Side-chain substitutions in a minibinder against UreE

The target is the urease accessory protein UreE from Corynebacterium glutamicum.

Target sequence: MIITAIDTNIYDQPEFVEGRDVIGVRFEDLVLDKRIQRVALSGGEELGLRLNHGHPILREGDVLKADDKTVFVVEIIPTDVLVITPSDIHQMGFVAHSLGNRHLPAQFSKPGELTEKAAMIVQYDHTVVSFLDDHDIEYQRTELVPPIPFRHSGHTH

Starting binder sequence: NEKAKERFEKALKLAQYMLEYYMAPDSSDEARERLYRLLSRIIHRAAFQGLLTKENKEILIGLLESAAEKEKNEELKAKYEELLEFVKSQ

Predicted complex (target, then binder):
């Protein structure tokens, strides 16, 4: 079975789940922007994604397939991350440049989106923790679904 | 903070719709496991964002107690009870 479009999201239309089992199809963060991929369902069936060029990034709750009893939705696997909240724009510039030189995939959230302050989000790494501690940069380690997928270095050829 | 509150409210509404379905006797273990993961995600995200107000905790406790009471799978029931303890400790 091949999916060429995604038109519905259960967070936007929660009534869509009425009378249906909601089954999560689990995706790693790094594959959410792949428009062409294969995914396995719990029953051993495989879905092919062949989304049009320019499709939006897959979101938590996107409907992949539905019938009158069941809806299969995107479920993003939470990632062990560091949520870095520098004290000002100068410190944000410093940390983003320093960690960017390591080629770490990163995301950024605006004030109020995830944390009160603007944040830089990277995957957990103990050497990053050491760097942040050494420079007195505030952060929290947590497990979450990032606001946007982490960029993958081989992704943008 | 308004975007975080909106996301939390949407996620709670979705959880309520899914829980109403679990009043039906034919829900699958997989679907109930999805509801658990949704509730766990909502709760831990809300704790992280400082959204576990007295009012929000009462709503979540109500949802968790209902889910645990109805849950027939003993492992999943224990997970709901553990999550309920987490909310109460916040």
């Amino acid at each position: 079975m091949i999916i060429t479009a995604i038109d519905t999201n259960i967070y936007d239309q929660p009534e869509f789940v009425e009378g249906r089992d909601v089954i999560g199809v689990r995706f790693e963060d790094l594959v959410l922007d792949k428009r062409i991929q294969r995914v396995a369902l719990s029953g051993g069936e495989e879905l092919g994604l062949r989304l049009n060029h320019g499709h939006p990034i897959l979101r938590e709750g996107d409907v992949l397939k539905a019938d009158d009893k069941t809806v299969f939705v995107v479920e993003i696997i939470p990632t062990d991350v560091l949520v870095i909240t520098p004290s000002d724009i100068h410190q944000m510039g410093f940390v983003a440049h320093s960690l960017g030189n390591r080629h770490l995939p990163a995301q950024f959230s605006k004030p109020g989106e995830l944390t009160e302050k603007a944040a830089m989000i990277v995957q957990y790494d103990h050497t990053v923790v050491s760097f942040l501690d050494d420079h007195d940069i505030e952060y929290q380690r947590t497990e979450l679904v990032p606001p946007i997928p982490f960029r993958h270095s081989g992704h943008t050829h | 903070n308004e975007k975080a509150k909106e996301r939390f409210e949407k996620a709670l509404k979705l959880a309520q719709y899914m829980l109403e379905y679990y009043m039906a006797p034919d829900s699958s273990d997989e679907a109930r496991e999805r509801l658990y993961r949704l509730l766990s995600r909502i709760i831990h995200r809300a704790a992280f964002q400082g959204l576990l107000t007295k009012e929000n905790k009462e709503i979540l406790i109500g949802l968790l107690e209902s889910a645990a009471e109805k849950e027939k799978n003993e492992e999943l029931k224990a997970k709901y009870e553990e999550l309920l303890e987490f909310v109460k400790s916040q």

All structures and binding changes described here are computed predictions, not measurements.

1. Changing S to A at position 66 of the binder is predicted to boost binding, and this design becomes the current lead. Neither side chain, on helix 3, keeps any contact with UreE, so the interface does not explain the gain. Alanine favors helices and may steady the fold.

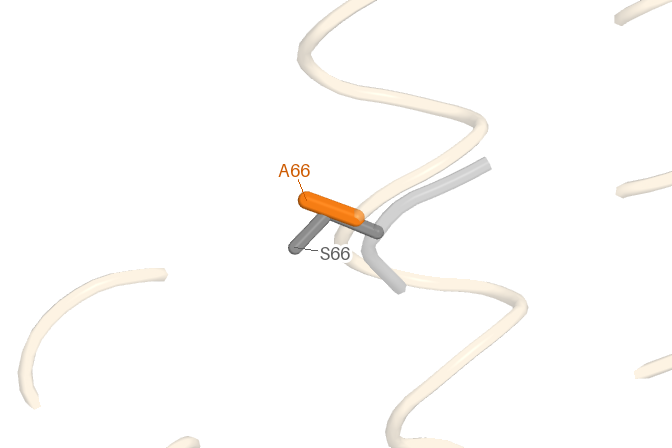
S to A at position 66, with the old side chain gray and the new one orange; target residues, blue in close-ups, are too distant to appear. These views use one predicted model apiece and draw its polar contacts as dashes; the description keeps to bonds found in a majority of the models.

2. This design combines A to R at position 11, Y to H at position 17 and L to W at position 38. Predicted binding diminishes sharply, and the current lead stands. Beforehand, binder A11 and L38 rest against target Y11, and binder Y17 against target P14, E15 and E18. Afterwards the binder cannot be placed reliably, so crowding of target Y11 by two larger residues is only a conjecture.

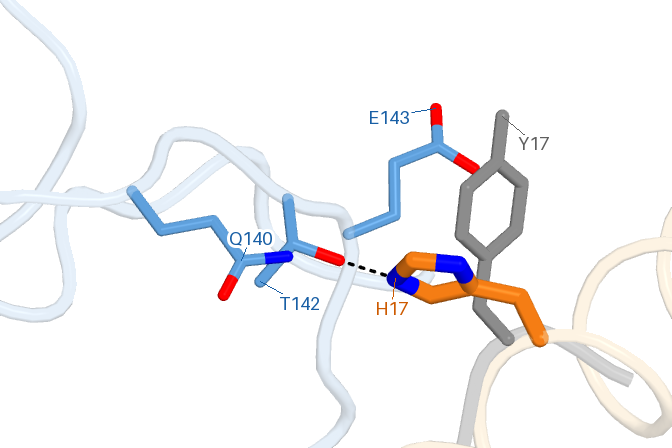
Y to H at position 17, with the old binder overlaid on the new pose and target Q140, T142 and E143 drawn.

3. Together, Y to V at position 17, R to L at position 45 and F to V at position 48 are predicted to boost binding, and all three are carried forward. On helix 1, the new valine keeps target P14 and E18 and trades E15 for V17. On helix 2, binder L45 only grazes target L114, where arginine packed. Binder V48 retains target L114 and T142 but gives up V83, T115 and Q140. Smaller side chains may seat the helices more comfortably, though none can be credited separately.

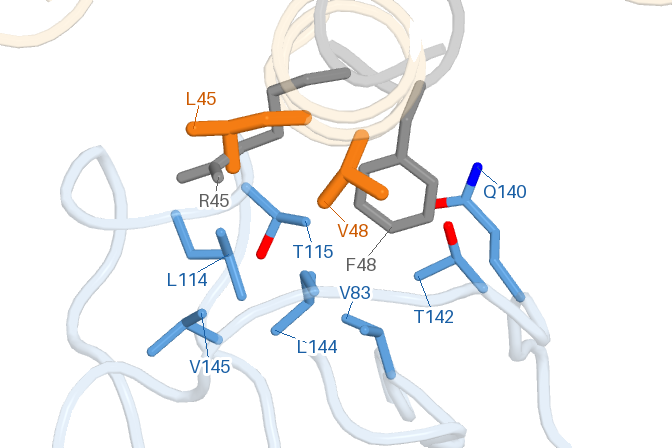
F to V at position 48 and R to L at position 45, near target V83, L114, T115, Q140, T142 and L144.

4. With K to V at position 10 and A to M at position 31, binding is predicted to diminish greatly, so neither is kept. On helix 1, a salt bridge to target D12 gives way to nonpolar contact with Y11 and P14. On helix 2, methionine lies against target D21 as alanine did, while binder L38 loses target Y11. Either the missing charge pair or the fit of the new side chains could be responsible.

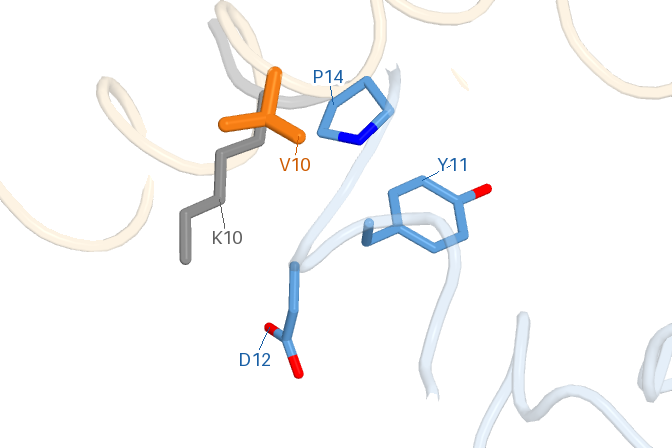
K to V at position 10, beside target Y11, D12 and P14.

5. Substituting A to H at position 11 and Y to M at position 22 leaves predicted binding about level, and the current lead is retained. Histidine meets target Y11 just as alanine does, suggesting that a ring fits here but adds little. Methionine forfeits only the tyrosine's glancing contact with target R20, D21 and V22.

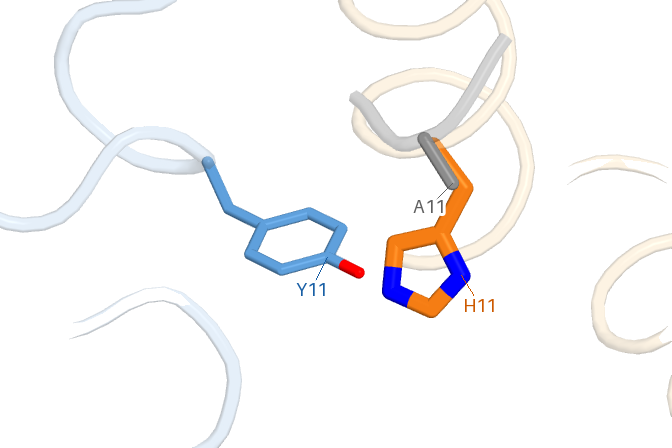
A to H at position 11, beside target Y11.

6. Helix 2 receives L to I at position 38, L to F at position 45 and V to F at position 48. The set is predicted to diminish binding severely and is dropped. Binder I38 only skims target Y11, and binder F45 makes little contact with target L114 and L144. Binder F48 gains target V83 and Q140 but leaves L114. At the helix's other end, binder E30 and A31 lose contacts, which suggests that the added bulk shifts the whole helix.

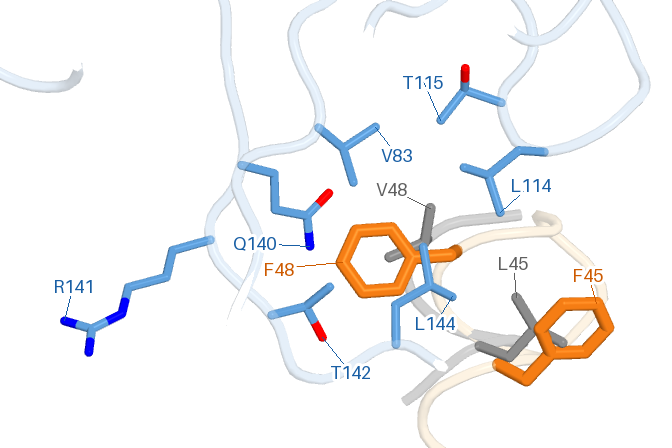
V to F at position 48 and L to F at position 45, near target V83, L114, Q140, T142 and L144.

7. A design with A to Y at position 31, R to N at position 34 and L to V at position 38 is predicted to diminish binding and is set aside. The tyrosine adds contact with target V22, but the valine scarcely reaches target Y11. Asparagine exchanges salt bridges with target E60 and E75 for a hydrogen bond to the V22 backbone. Binder K10 also loses its bridge to target D12, so the cost cannot be assigned to any one change.

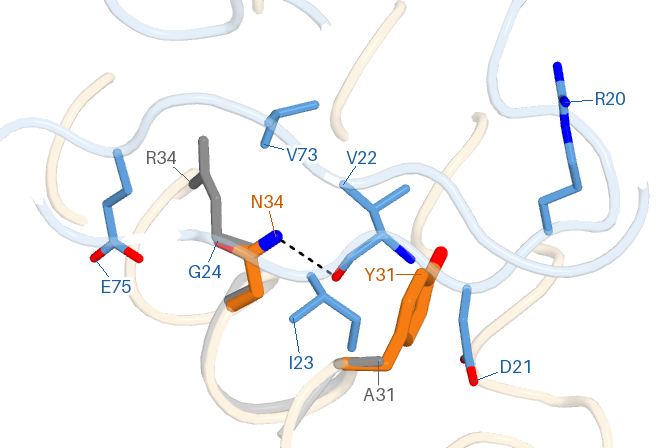
R to N at position 34 and A to Y at position 31, near target D21, V22, I23, G24 and E75.

8. Pairing R to S at position 34 with K to E at position 54 boosts predicted binding, and both enter the current lead. Serine gives up the bridges to target E60 and E75, instead touching I23 and hydrogen bonding to the G24 backbone. Binder R37, R41 and L45 gain packing against target R26, E75 and L144, respectively. A small polar residue may let helix 2 settle against the target strand. Binder position 54, on helix 3, has no lasting contact, but its charge reversal could contribute.

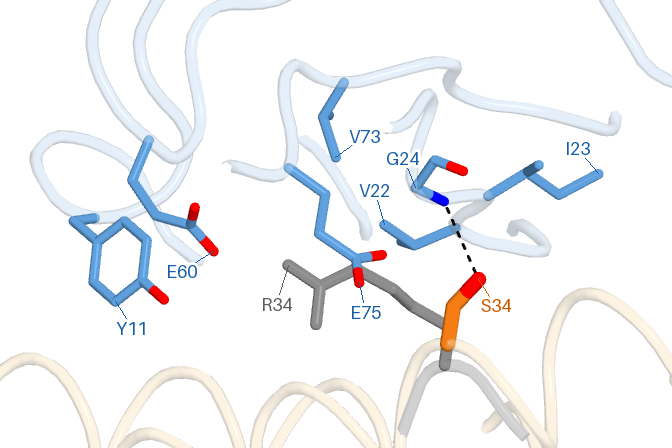
R to S at position 34, near target V22, I23, G24, E60 and E75.

9. Making M to I at position 18 and S to L at position 28 has little effect on predicted binding, and neither is adopted. Isoleucine preserves the nonpolar contact with target V22. In the binder's loop, leucine replaces hydrogen bonding to target D21 with packing. New contacts from binder Y22 to target V17 and G19 may offset that loss.

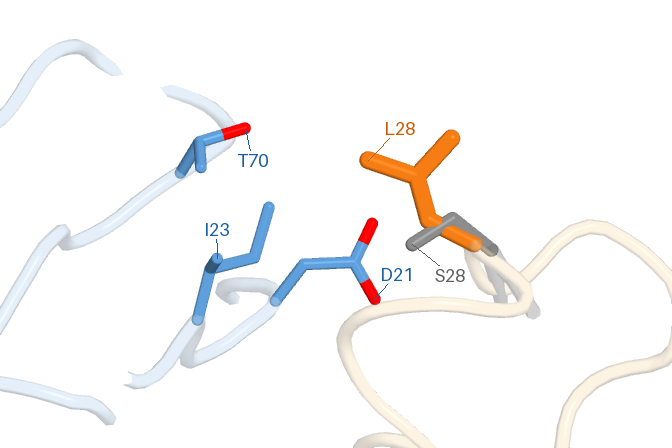
S to L at position 28, near target D21, I23 and T70.

10. Alone, Y to V at position 22 leaves predicted binding essentially unchanged, so the current lead keeps its tyrosine. Neither residue holds a persistent contact with UreE here, consistent with a peripheral site on helix 1.

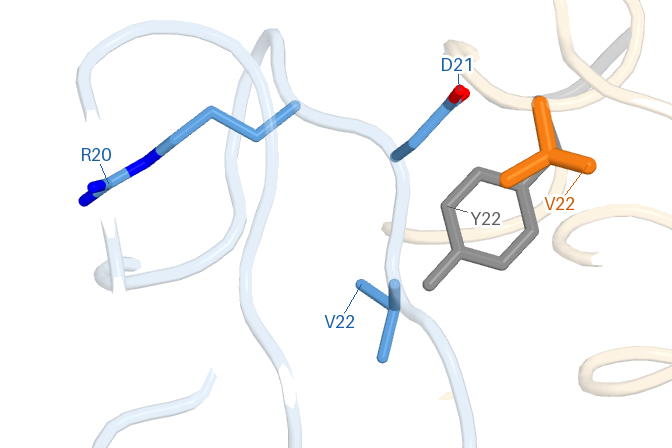
Y to V at position 22, near target R20, D21 and V22.

11. The substitutions Y to H at position 21 and H to N at position 44 are predicted to boost binding slightly, and both are carried forward. Where tyrosine lay against target E18 and G19, histidine on helix 1 covers G19, R20 and D21, hydrogen bonding to the side chain and backbone of D21. On helix 2, asparagine turns a marginal contact into a hydrogen bond with the target E143 backbone. Either set of polar contacts could supply the small gain.

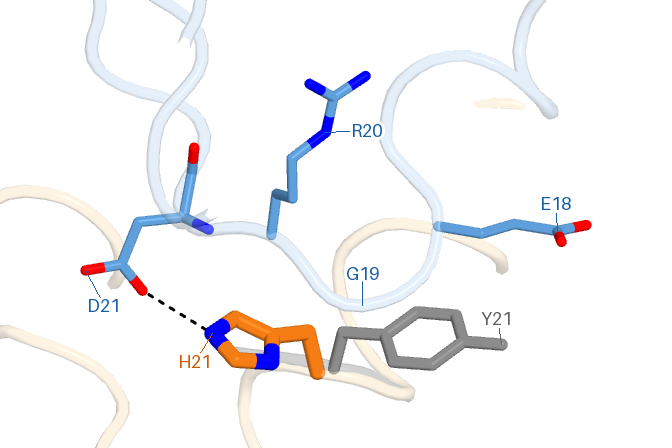
Y to H at position 21, beside target E18, G19, R20 and D21.

12. Changing R to Y at position 41 diminishes predicted binding, and arginine stays. From helix 2, it forms salt bridges with target E60 and E75. Tyrosine instead lies against target P78, L144 and V145 and bonds to the V145 backbone, while binder N44 loses its hydrogen bond. This single substitution suggests that the new packing cannot replace a positive charge beside the two glutamates.

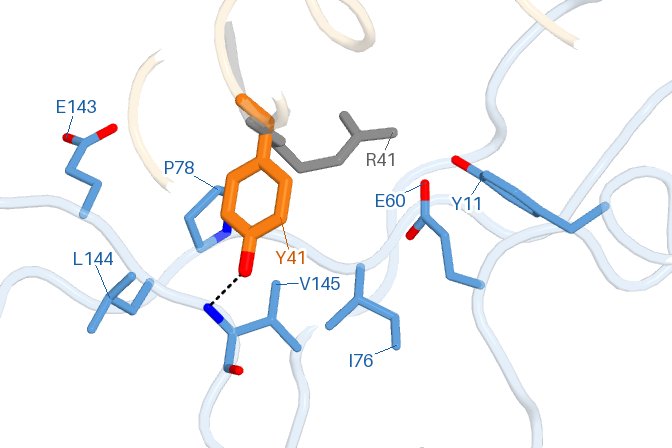
R to Y at position 41, near target E60, P78, L144 and V145.

13. For V to W at position 17, S to I at position 34 and R to E at position 41, the prediction is greatly diminished binding, and the current lead holds. No dependable arrangement of the complex emerges, so the new contacts are unknown. Judging from the old ones, isoleucine cannot make serine's hydrogen bond to target G24, and glutamate would face the like charges of target E60 and E75.

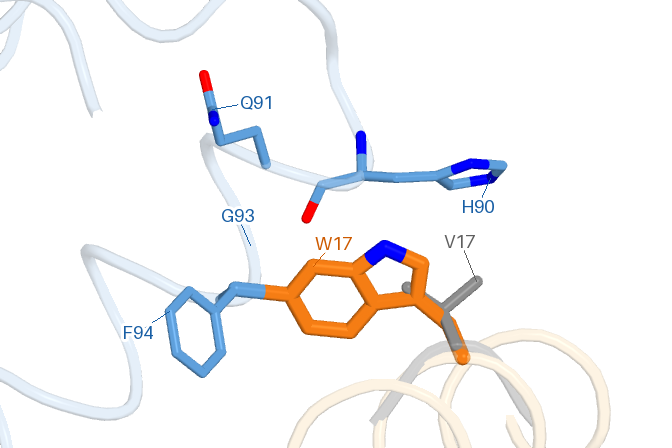
V to W at position 17, with the old binder overlaid on the new pose and target H90, Q91, G93 and F94 drawn.

14. Helix 2 takes R to S at position 37, N to K at position 44 and Q to F at position 49. Binding is predicted to diminish steeply, and none is kept. Serine reduces a salt bridge with target E75 to a hydrogen bond and loses contact with R26. Lysine swaps the backbone bond at target E143 for a salt bridge, and phenylalanine reaches target T115 as well as L114. These gains may be outweighed by looser packing at binder S34, R41 and V48.

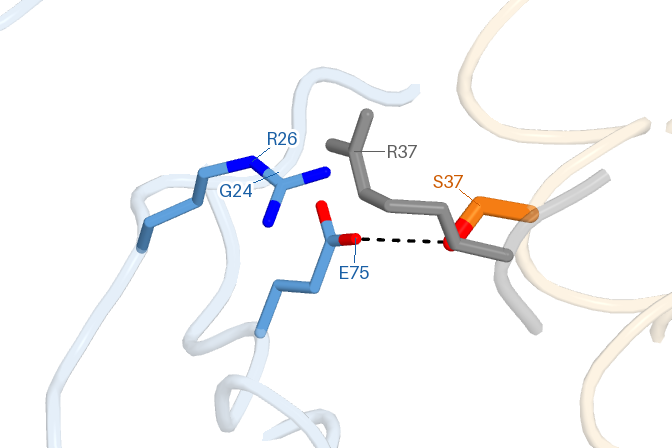
R to S at position 37, near target G24, R26 and E75.

15. Combining D to Y at position 26, R to K at position 37 and V to W at position 48 is predicted to diminish binding strongly, leaving the current lead in place. The loop tyrosine gains target G19 and K69, and lysine keeps the bridge to target E75. Tryptophan spreads over target V83, L114, T115, Q140 and T142. Yet binder S28 and S34 lose hydrogen bonds to target D21 and G24. As in design 6, bulk at position 48 may unseat the far end of helix 2.

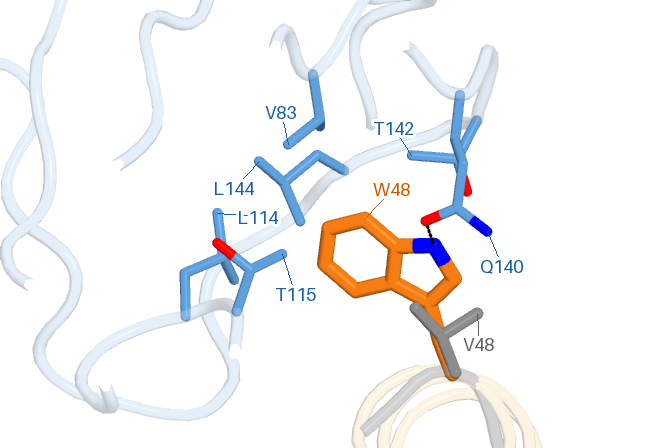
V to W at position 48, with the old binder overlaid on the new pose and target V83, L114, T115, Q140 and T142 drawn.

16. With K to M at position 10, A to I at position 31 and L to Y at position 38, predicted binding is about the same, and the current lead remains. Methionine trades the bridge to target D12 for packing against Y11 and P14, isoleucine adds target I23, and tyrosine hydrogen bonds to target Y11. The bridge lost in design 4 thus appears dispensable here, perhaps because the new contacts compensate.

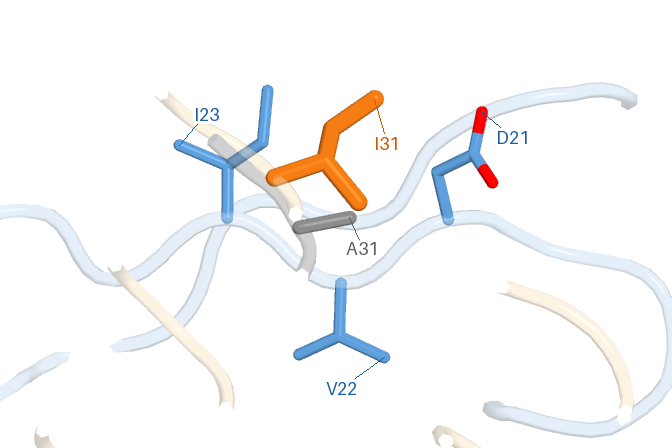
A to I at position 31, beside target D21, V22 and I23.

The best overall is design 11, which accumulates the substitutions of designs 1, 3, 8 and 11. It is predicted to bind far better than the starting binder, with a confidently modelled interface.

Final binder sequence: NEKAKERFEKALKLAQVMLEHYMAPDSSDEARESLYRLLSRIINLAAVQGLLTEENKEILIGLLEAAAEKEKNEELKAKYEELLEFVKSQ

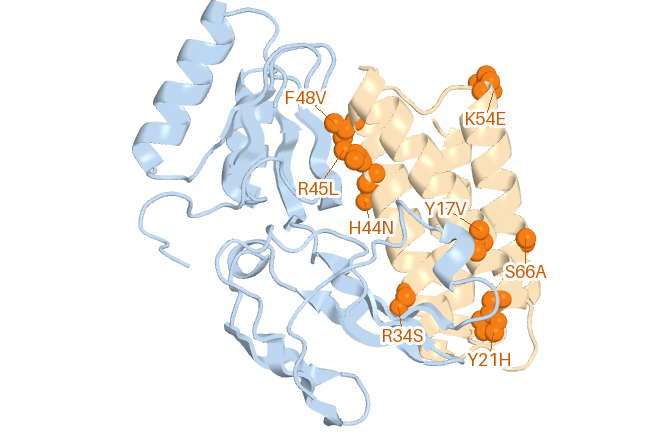
The final complex, with the target pale blue, the binder pale orange and side chains that differ from the start as orange spheres.

On helix 1, the predictions favor nonpolar residues at binder positions 11, 14, 17 and 18, covering target I10, Y11, P14, V17 and V22. Binder H21 and the loop residue S28 supply hydrogen bonds to target D21, although the serine appears replaceable. On helix 2, they favor a small hydrogen-bonding residue at position 34 against target I23 and G24, and arginines at positions 37 and 41 around target E75. The case is clearest for binder R41, which also pairs with target E60. Binder N44, L45 and V48 complete the interface at target E143, L144 and L114.

The predictions argue against removing the positive charge at binder position 41 and, less certainly because those substitutions come in groups, against a large aromatic residue at position 48. Broader contact at one site is no assurance of better predicted binding: the favored side chains are those that leave helix 2 seated along its whole length.